Tuning a nanobody against a SWIM-type domain protein

The starting design is a 118-residue nanobody modelled against a SWIM-type domain-containing protein from Ignisphaera aggregans.

Target: MEYLCREQILQKFTGYDKIEEALNSKRFIVIKCREFKFYVFKGLKRDYIVAPCRFCTCDDFVINYLSRKRENPCYHVVGFKIAEKVNKVVELEVDSKILAKIVEEIVYEGFSSTLRKLLKVHQP

Starting nanobody: EVQLQASGGGLVQPGGSLRLSCAASGIIVSNYFMSWYRQAPGKQREVVATIYIKGKKHYQDSVEGRFTISRDMAKNTVYLQMNSLKPEDTAVYFCNAEDLSDYNENYWGQGTQVTVSS

A model of the two together, with the target as the first chain:
């Protein structure tokens, strides 16, 4: 899988309004389980599993970038790199059973109610 | 050789102001995410402000509205204007240049001490 955080792509997405909104709305989530990190972009109605700089499960990435060969990936892929740089990632620590439930909800339902319950309790 | 020369630190009273400067050589500041970090004794280094390659600015919540990051392309220099300083702003401040690419060029300057006390 190609590494997508190349200089030209980073320049394209630097200051991008959707990334700025996502930073301010705390949509970049890192879920830690022991030594494992799991990256989720929290949408309004759907959540996306992200491998930063590698792939995203969102329709924009799968359909427009991969299938229709659009020049640039979705902003979610690059956005995690920027969010980490400016310390705007939301970090959660969970056990493996809770992580598995979140993943199941995202994969089968497109949306994790478990994730939202955790964010409501653990957000400052 | 890449060098980031930070200066402008000092001792200031609460409510005072300081302007930090980071003169860069060996890179062009507009090709990098330019950041100021700070590290207080016994604490981890933390990002305070970042100016993106295209000029968008981002701030740590505790300094937003008080600090302003900027750059001067002609002088290849990045600034941090720090206003309404508080004792909790006391730290060594570091200039950083990073491109965030797969190659990930990441350069650090020497620190400059900022002390806010009466």
């Amino acid at each position: 899988m190609e590494y997508l955080c190349r200089e030209q792509i980073l320049q394209k997405f630097t200051g991008y309004d959707k990334i700025e909104e996502a930073l301010n709305s705390k949509r970049f989530i890192v879920i830690k389980c022991r030594e494992f990190k799991f990256y989720v972009f929290k949408g309004l109605k759907r959540d996306y599993i992200v491998a930063p700089c590698r792939f995203c499960t969102c329709d924009d990435f799968v359909i427009n970038y991969l299938s229709r060969k659009r020049e640039n990936p979705c902003y979610h892929v690059v956005g995690f790199k920027i969010a980490e740089k400016v310390n705007k990632v939301v970090e959660l620590e969970v056990d493996s059973k809770i992580l598995a439930k979140i993943v199941e909800e995202i994969v089968y339902e497109g949306f994790s109610s478990t994730l939202r319950k955790l964010l409501k309790v653990h957000q400052p | 050789e890449v060098q980031l020369q930070a200066s402008g630190g000092g001792l200031v009273q609460p409510g005072g102001s300081l302007r930090l400067s980071c003169a860069a050589s060996g890179i062009i500041v507009s090709n990098y995410f330019m950041s100021w970090y700070r590290q207080a004794p016994g604490k981890q280094r933390e990002v305070v402000a970042t100016i993106y390659i295209k000029g968008k600015k981002h701030y740590q919540d505790s300094v937003e509205g008080r600090f302003t990051i900027s750059r001067d392309m002609a002088k290849n220099t990045v600034y941090l204007q720090m206003n309404s300083l508080k004792p909790e702003d006391t730290a060594v401040y570091f200039c950083n240049a990073e491109d965030l690419s797969d190659y990930n060029e990441n350069y650090w300057g020497q620190g400059t001490q900022v002390t806010v006390s009466s």

Numbering runs sequentially along each chain and follows no antibody scheme. All structures and binding effects here are computed predictions, not experimental findings.

The nanobody sits on a mostly helical surface. Its CDR2 loop lies across target Gln11, Thr14, Glu20, Ile82 and Val86, while CDR3 reaches Tyr3, Lys81 and Lys85. From the binder's framework, Tyr37 hydrogen-bonds to target Lys85 and Asp61 forms a salt bridge with target Lys88. Each trial alters the best design so far, called the template.

Trial 1. The change is Lys56 to Thr in CDR2, where the lysine rests against target Gly15 and Glu20. Set against the template, the variant is predicted to bind better. Threonine keeps only the Gly15 contact, so no added interaction explains the gain, though a shorter side chain may cost less to hold still. Thr56 is carried forward.

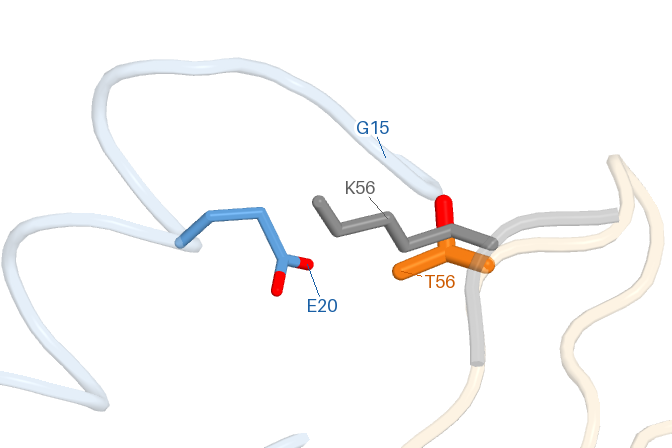
Lys56 to Thr near target Gly15 and Glu20, with the old side chain gray, the new one orange and target residues blue. Here and below, any dashes link polar atoms that lie close in one sampled model; the discussion ignores those that don't recur across predictions.

Trial 2. Tyr59 to Glu in CDR2 comes with Ser101 to Asp in CDR3. The tyrosine grazes target Lys88, and the serine brushes Tyr3, Cys5, Glu7 and Leu10. The prediction: a far worse binder. No reliable pose emerges, and the template stands. Aspartate may be repelled by target Glu7, but either change could be responsible.

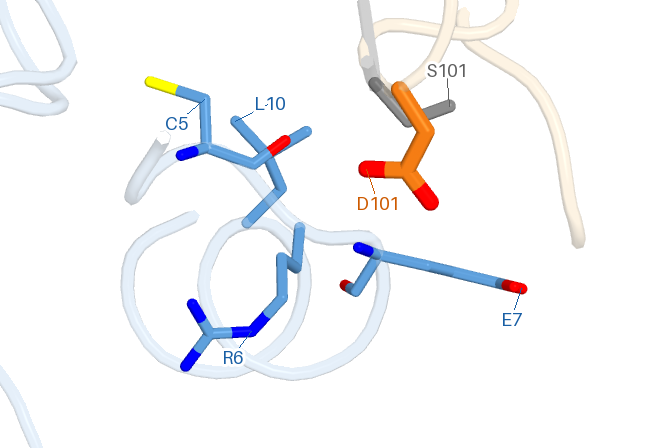
Ser101 to Asp, overlaid on the template's pose, beside target Cys5, Arg6, Glu7 and Leu10.

Trial 3. Tyr52 to Asn in CDR2 is paired with Asp102 to Asn in CDR3. The tyrosine lies against target Thr14, Ile82 and Val86, and the aspartate against Tyr3. The takeaway is that predicted binding improves greatly, and both changes enter the template. Asn52 keeps only Thr14, and Asn102 stays on Tyr3. Elsewhere, binder Phe33 gains target Lys85, binder Ile53 and Lys54 engage Thr14, and binder Thr56 eases off Gly15. Removing the bulky ring may let CDR2 resettle, though the lost charge at 102 could also matter.

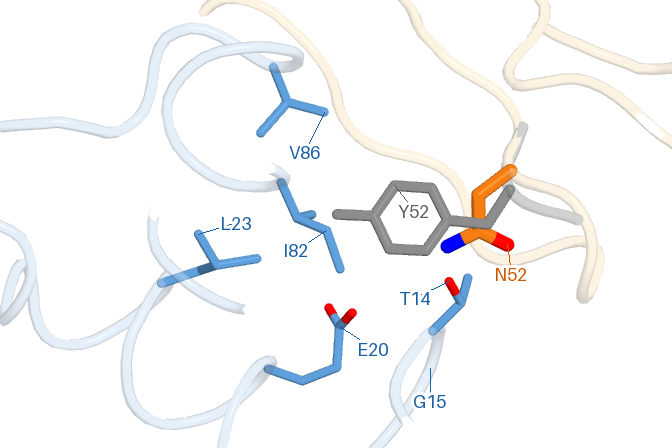
Tyr52 to Asn among target residues including Thr14, Ile82 and Val86.

Trial 4. Leu100 to Asn alters a CDR3 residue nestled among target Leu10, Lys81, Ile82 and Lys85. One would expect this variant to bind much more weakly than the template. It has no dependable pose and is dropped. Those target side chains, including the lysines' hydrocarbon stems, form a greasy patch that probably suits a polar amide poorly.

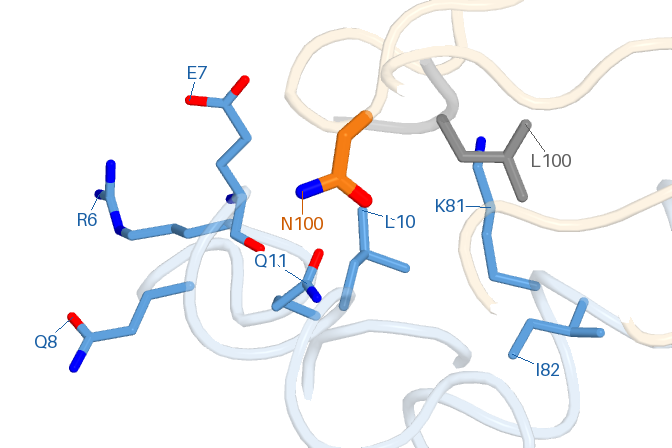
Leu100 to Asn, overlaid on the template's pose, near target Leu10, Lys81 and Ile82.

Trial 5. Lys54 to Asn and His58 to Asn both fall in CDR2. The lysine hydrogen-bonds to the backbone of target Gln11 and Thr14, while the histidine hydrogen-bonds to Glu20 and touches Leu23 and Val86. The variant is modelled as a far worse binder than the template. It cannot be placed with confidence and is set aside. Disturbing either set of hydrogen bonds could be the cause.

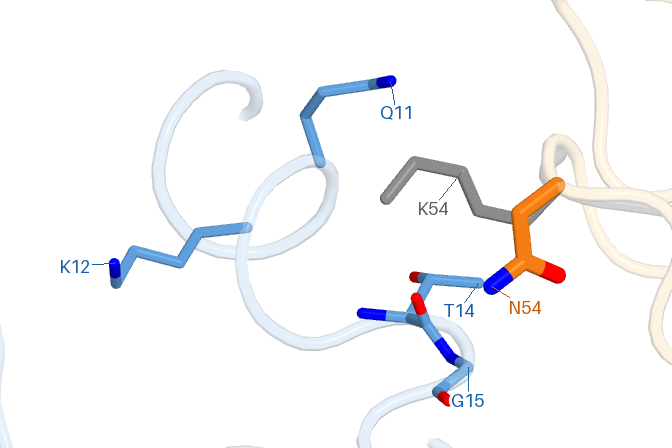
Lys54 to Asn, overlaid on the template's pose, beside target Gln11, Lys12, Thr14 and Gly15.

Trial 6. His58 to Asn now comes alone, again replacing the ring that meets target Glu20, Leu23 and Val86. It yields a binder predicted to grip far less firmly. No convincing pose is found, so this change is enough to upset the present template, which keeps its histidine. In this arrangement, asparagine may be too short to reach the same partners.

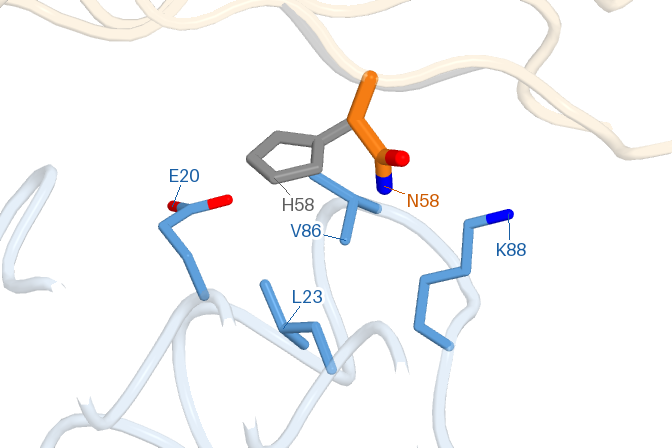
His58 to Asn, overlaid on the template's pose, near target Glu20, Leu23, Val86 and Lys88.

Trial 7. Leu100 to Val shortens the CDR3 side chain that touches target Leu10, Lys81, Ile82 and Lys85. Judged against the template, its computed binding is far worse. The pose is uncertain, and leucine stays. Hydrophobicity alone seems insufficient here, perhaps because valine lacks leucine's reach.

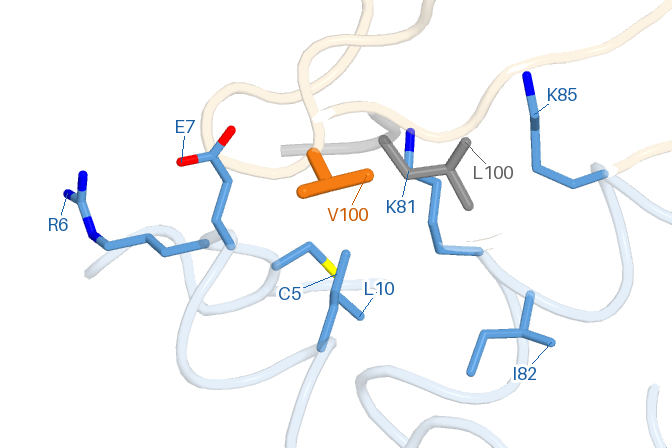
Leu100 to Val among target residues including Leu10, Lys81, Ile82 and Lys85.

Trial 8. Ile53 to Pro joins Lys54 to Asn in CDR2. Both old residues lean on target Gln11 and Thr14, with the lysine hydrogen-bonding to their backbone. The modelled result: a worse binder. Pro53 only skims Thr14, Asn54 touches it without those hydrogen bonds, and binder Phe33 loses it altogether. The missing bonds or proline's rigid backbone may be to blame, and neither change is kept.

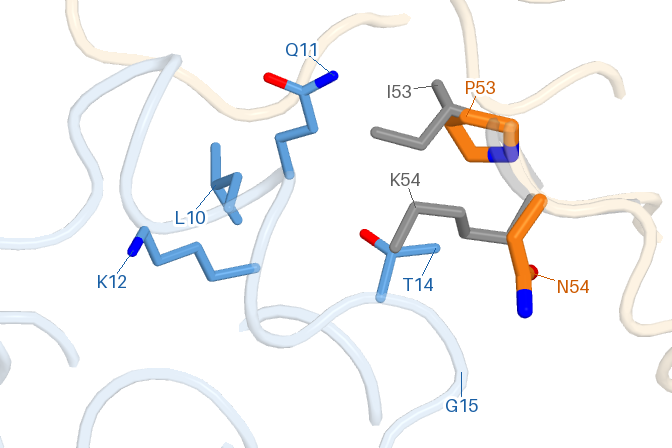
Ile53 to Pro and Lys54 to Asn near target Gln11, Lys12 and Thr14.

Trial 9. Thr56 to Ile in CDR2 accompanies Leu100 to Ile in CDR3. The threonine is barely in reach of target Gly15 and Glu20, while the leucine sits among Leu10, Lys81, Ile82 and Lys85. The upshot is that predicted binding deteriorates, so the template stands. Ile56 settles against Gly15 and Glu20, and Ile100 keeps leucine's partners, but binder Val47 loses target Val86. Isoleucine's different branching may shift the fit, though the contacts do not say at which position.

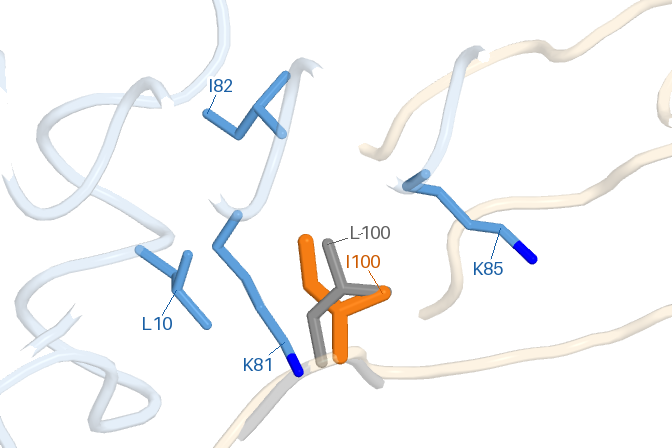
Leu100 to Ile beside target Leu10, Lys81, Ile82 and Lys85.

Trial 10. Ser35 to Leu in CDR1 comes with Ser101 to Phe in CDR3. Ser35 lightly touches target Lys85, and Ser101 skirts Tyr3, Cys5, Arg6, Glu7 and Leu10. One would expect much weaker binding than the template's. The variant finds no trustworthy pose and is discarded. Either serine may occupy a space too tight for a large side chain.

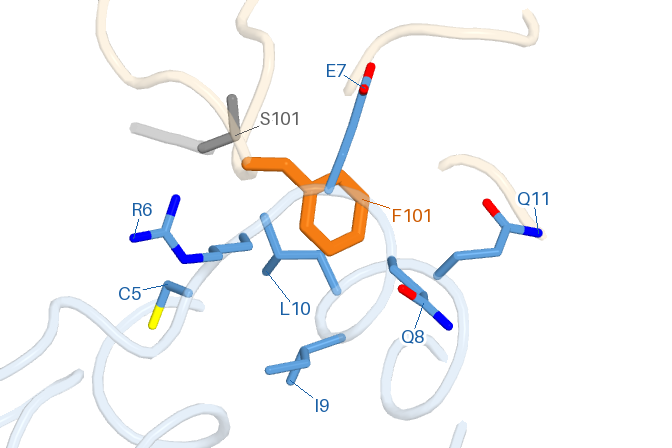
Ser101 to Phe, overlaid on the template's pose, along target Cys5 through Gln11.

Trial 11. Asn52 to Phe is combined with His58 to Asn in CDR2. Asn52 touches target Thr14, and His58 hydrogen-bonds to Glu20 while resting on Leu23 and Val86. This variant is predicted to be a far better binder and becomes the template. Phe52 lies against target Tyr16 and Ile82, a good setting for a nonpolar ring. Asn58 hydrogen-bonds to Glu20 and Lys88 and still touches Val86. Binder Phe33 and Ile53 leave target Thr14 for Tyr16 and Leu10, respectively. Since Asn58 alone fares badly in trial 6, Phe52 probably reseats the loop in a way that accommodates it.

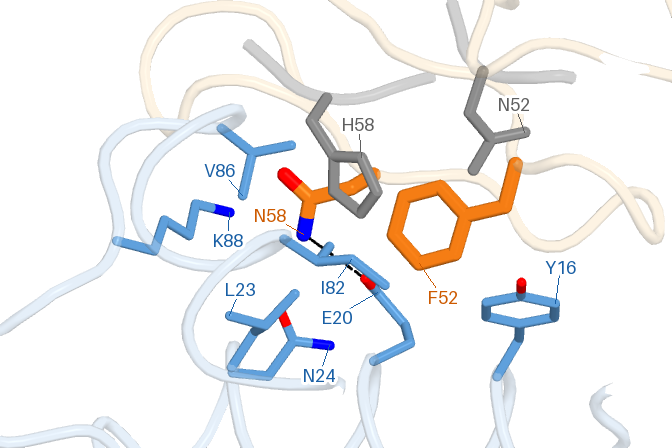
Asn52 to Phe and His58 to Asn near target Tyr16, Glu20, Ile82, Val86 and Lys88.

Trial 12. Asn96 to Pro replaces a CDR3 residue that hydrogen-bonds to target Lys85. The resulting binder is expected to grip far less firmly. With no reliable pose, it is left behind. Proline cannot offer the same side-chain hydrogen bond, and it may also distort the base of the loop.

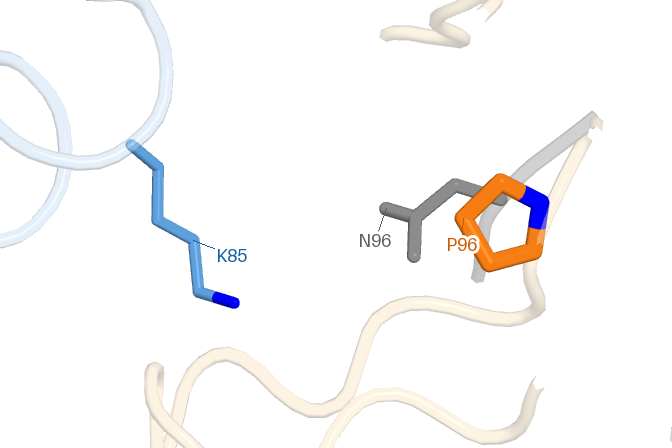
Asn96 to Pro beside target Lys85.

Trial 13. Lys54 to Gly in CDR2 is paired with Asn102 to Tyr in CDR3. The lysine now hydrogen-bonds to the backbone of target Gln11 and lies along Lys12 and Tyr16, while the asparagine touches Tyr3. Compared with the template, binding is computed to be worse, and both changes are dropped. The Gly54 backbone hydrogen-bonds to Thr14, and Tyr102 stays on Tyr3. Binder Phe33 and Phe52 slide from target Tyr16 toward Thr14, and Phe33 loses Lys85. The lysine may help hold the loop by Tyr16, though its effect is not isolated.

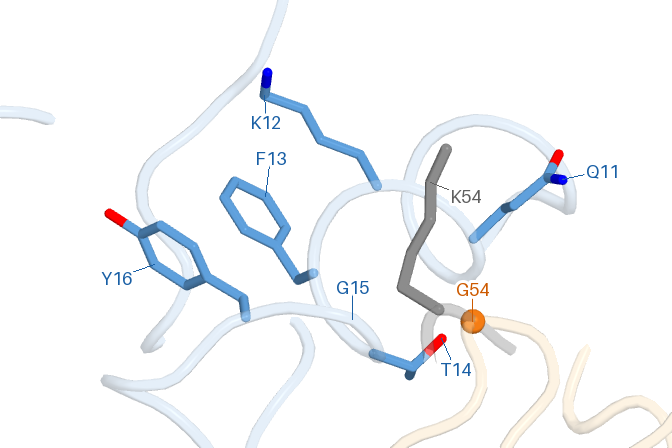
Lys54 to Gly along target Gln11 through Tyr16.

Trial 14. Asn58 to His in CDR2 comes with Ser101 to Met in CDR3. The asparagine hydrogen-bonds to target Glu20 and Lys88, and the serine now rests on Glu7. The prediction: a far worse binder. Its placement is unresolved, and the template is unchanged. Histidine may no longer fit the reseated loop, or methionine may crowd Glu7.

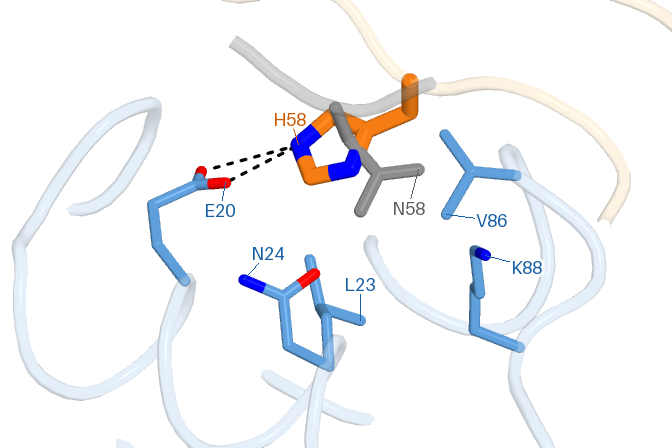
Asn58 to His near target Glu20, Leu23, Asn24, Val86 and Lys88.

Trial 15. Lys54 to Met in CDR2 accompanies Ser101 to Lys in CDR3. The old lysine engages target Gln11, Lys12 and Tyr16, and the serine meets Glu7. The takeaway is that modelled binding deteriorates sharply. No clear pose appears, and neither change survives. Methionine lacks lysine's hydrogen-bonding tip, while lysine at 101 may be too long despite a charge that complements Glu7.

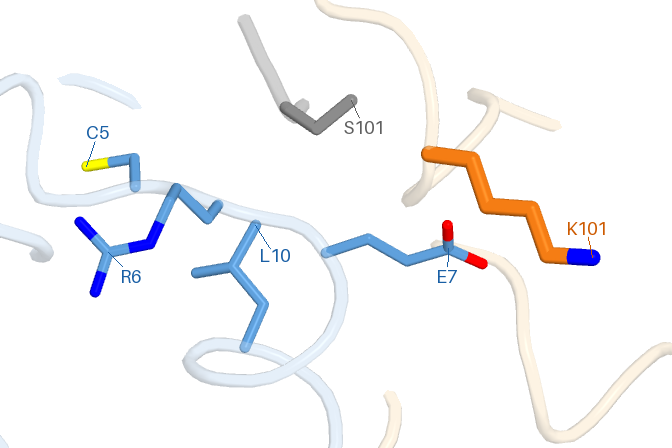
Ser101 to Lys, overlaid on the template's pose, beside target Cys5, Arg6, Glu7 and Leu10.

Trial 16. Phe52 to Arg in CDR2 joins Ser101 to Thr in CDR3. The ring sits against target Tyr16 and Ile82, and the serine against Glu7. One would expect this variant to bind far more weakly. It lacks a dependable pose, so the template stands. Arginine probably brings a charge into a nonpolar contact, though threonine's extra methyl could contribute.

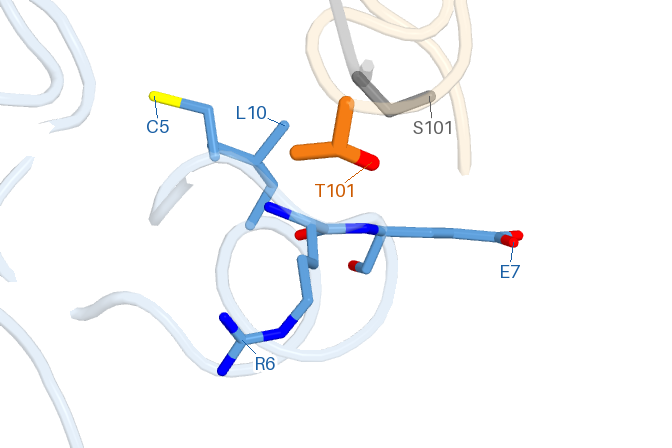
Ser101 to Thr, overlaid on the template's pose, near target Cys5, Arg6, Glu7 and Leu10.

The best design overall comes from trial 11. Relative to the start it carries Tyr52 to Phe, Lys56 to Thr, His58 to Asn and Asp102 to Asn, and it is predicted to bind far better, with a confidently modelled interface.

Final nanobody: EVQLQASGGGLVQPGGSLRLSCAASGIIVSNYFMSWYRQAPGKQREVVATIFIKGTKNYQDSVEGRFTISRDMAKNTVYLQMNSLKPEDTAVYFCNAEDLSNYNENYWGQGTQVTVSS

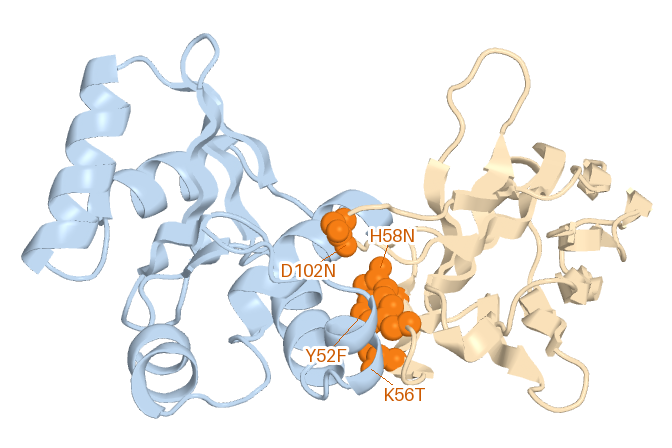
The whole final complex, with the target pale blue, the binder pale orange and side chains that differ from the start as orange spheres.

Against this target, the predictions favor nonpolar side chains around target Ile82: binder Phe33 and Phe52, which also meet Tyr16, and Leu100, whose exact shape seems to matter. Polar partners surround them. Binder Tyr37, Asn96 and Glu98 hold target Lys85, binder Asp61 pairs with Lys88, and binder Lys54 reaches the backbone of Gln11. Position 56 favors a small polar threonine, which ends up hydrogen-bonded to target Asp17. Asparagine at 58 bridges target Glu20 and Lys88, but is favored only alongside Phe52.

The predictions argue against a shorter or polar residue at 100 and against proline at 96. They also lean against replacing Lys54, putting arginine at 52 or enlarging Ser101, although those changes are only ever seen in pairs.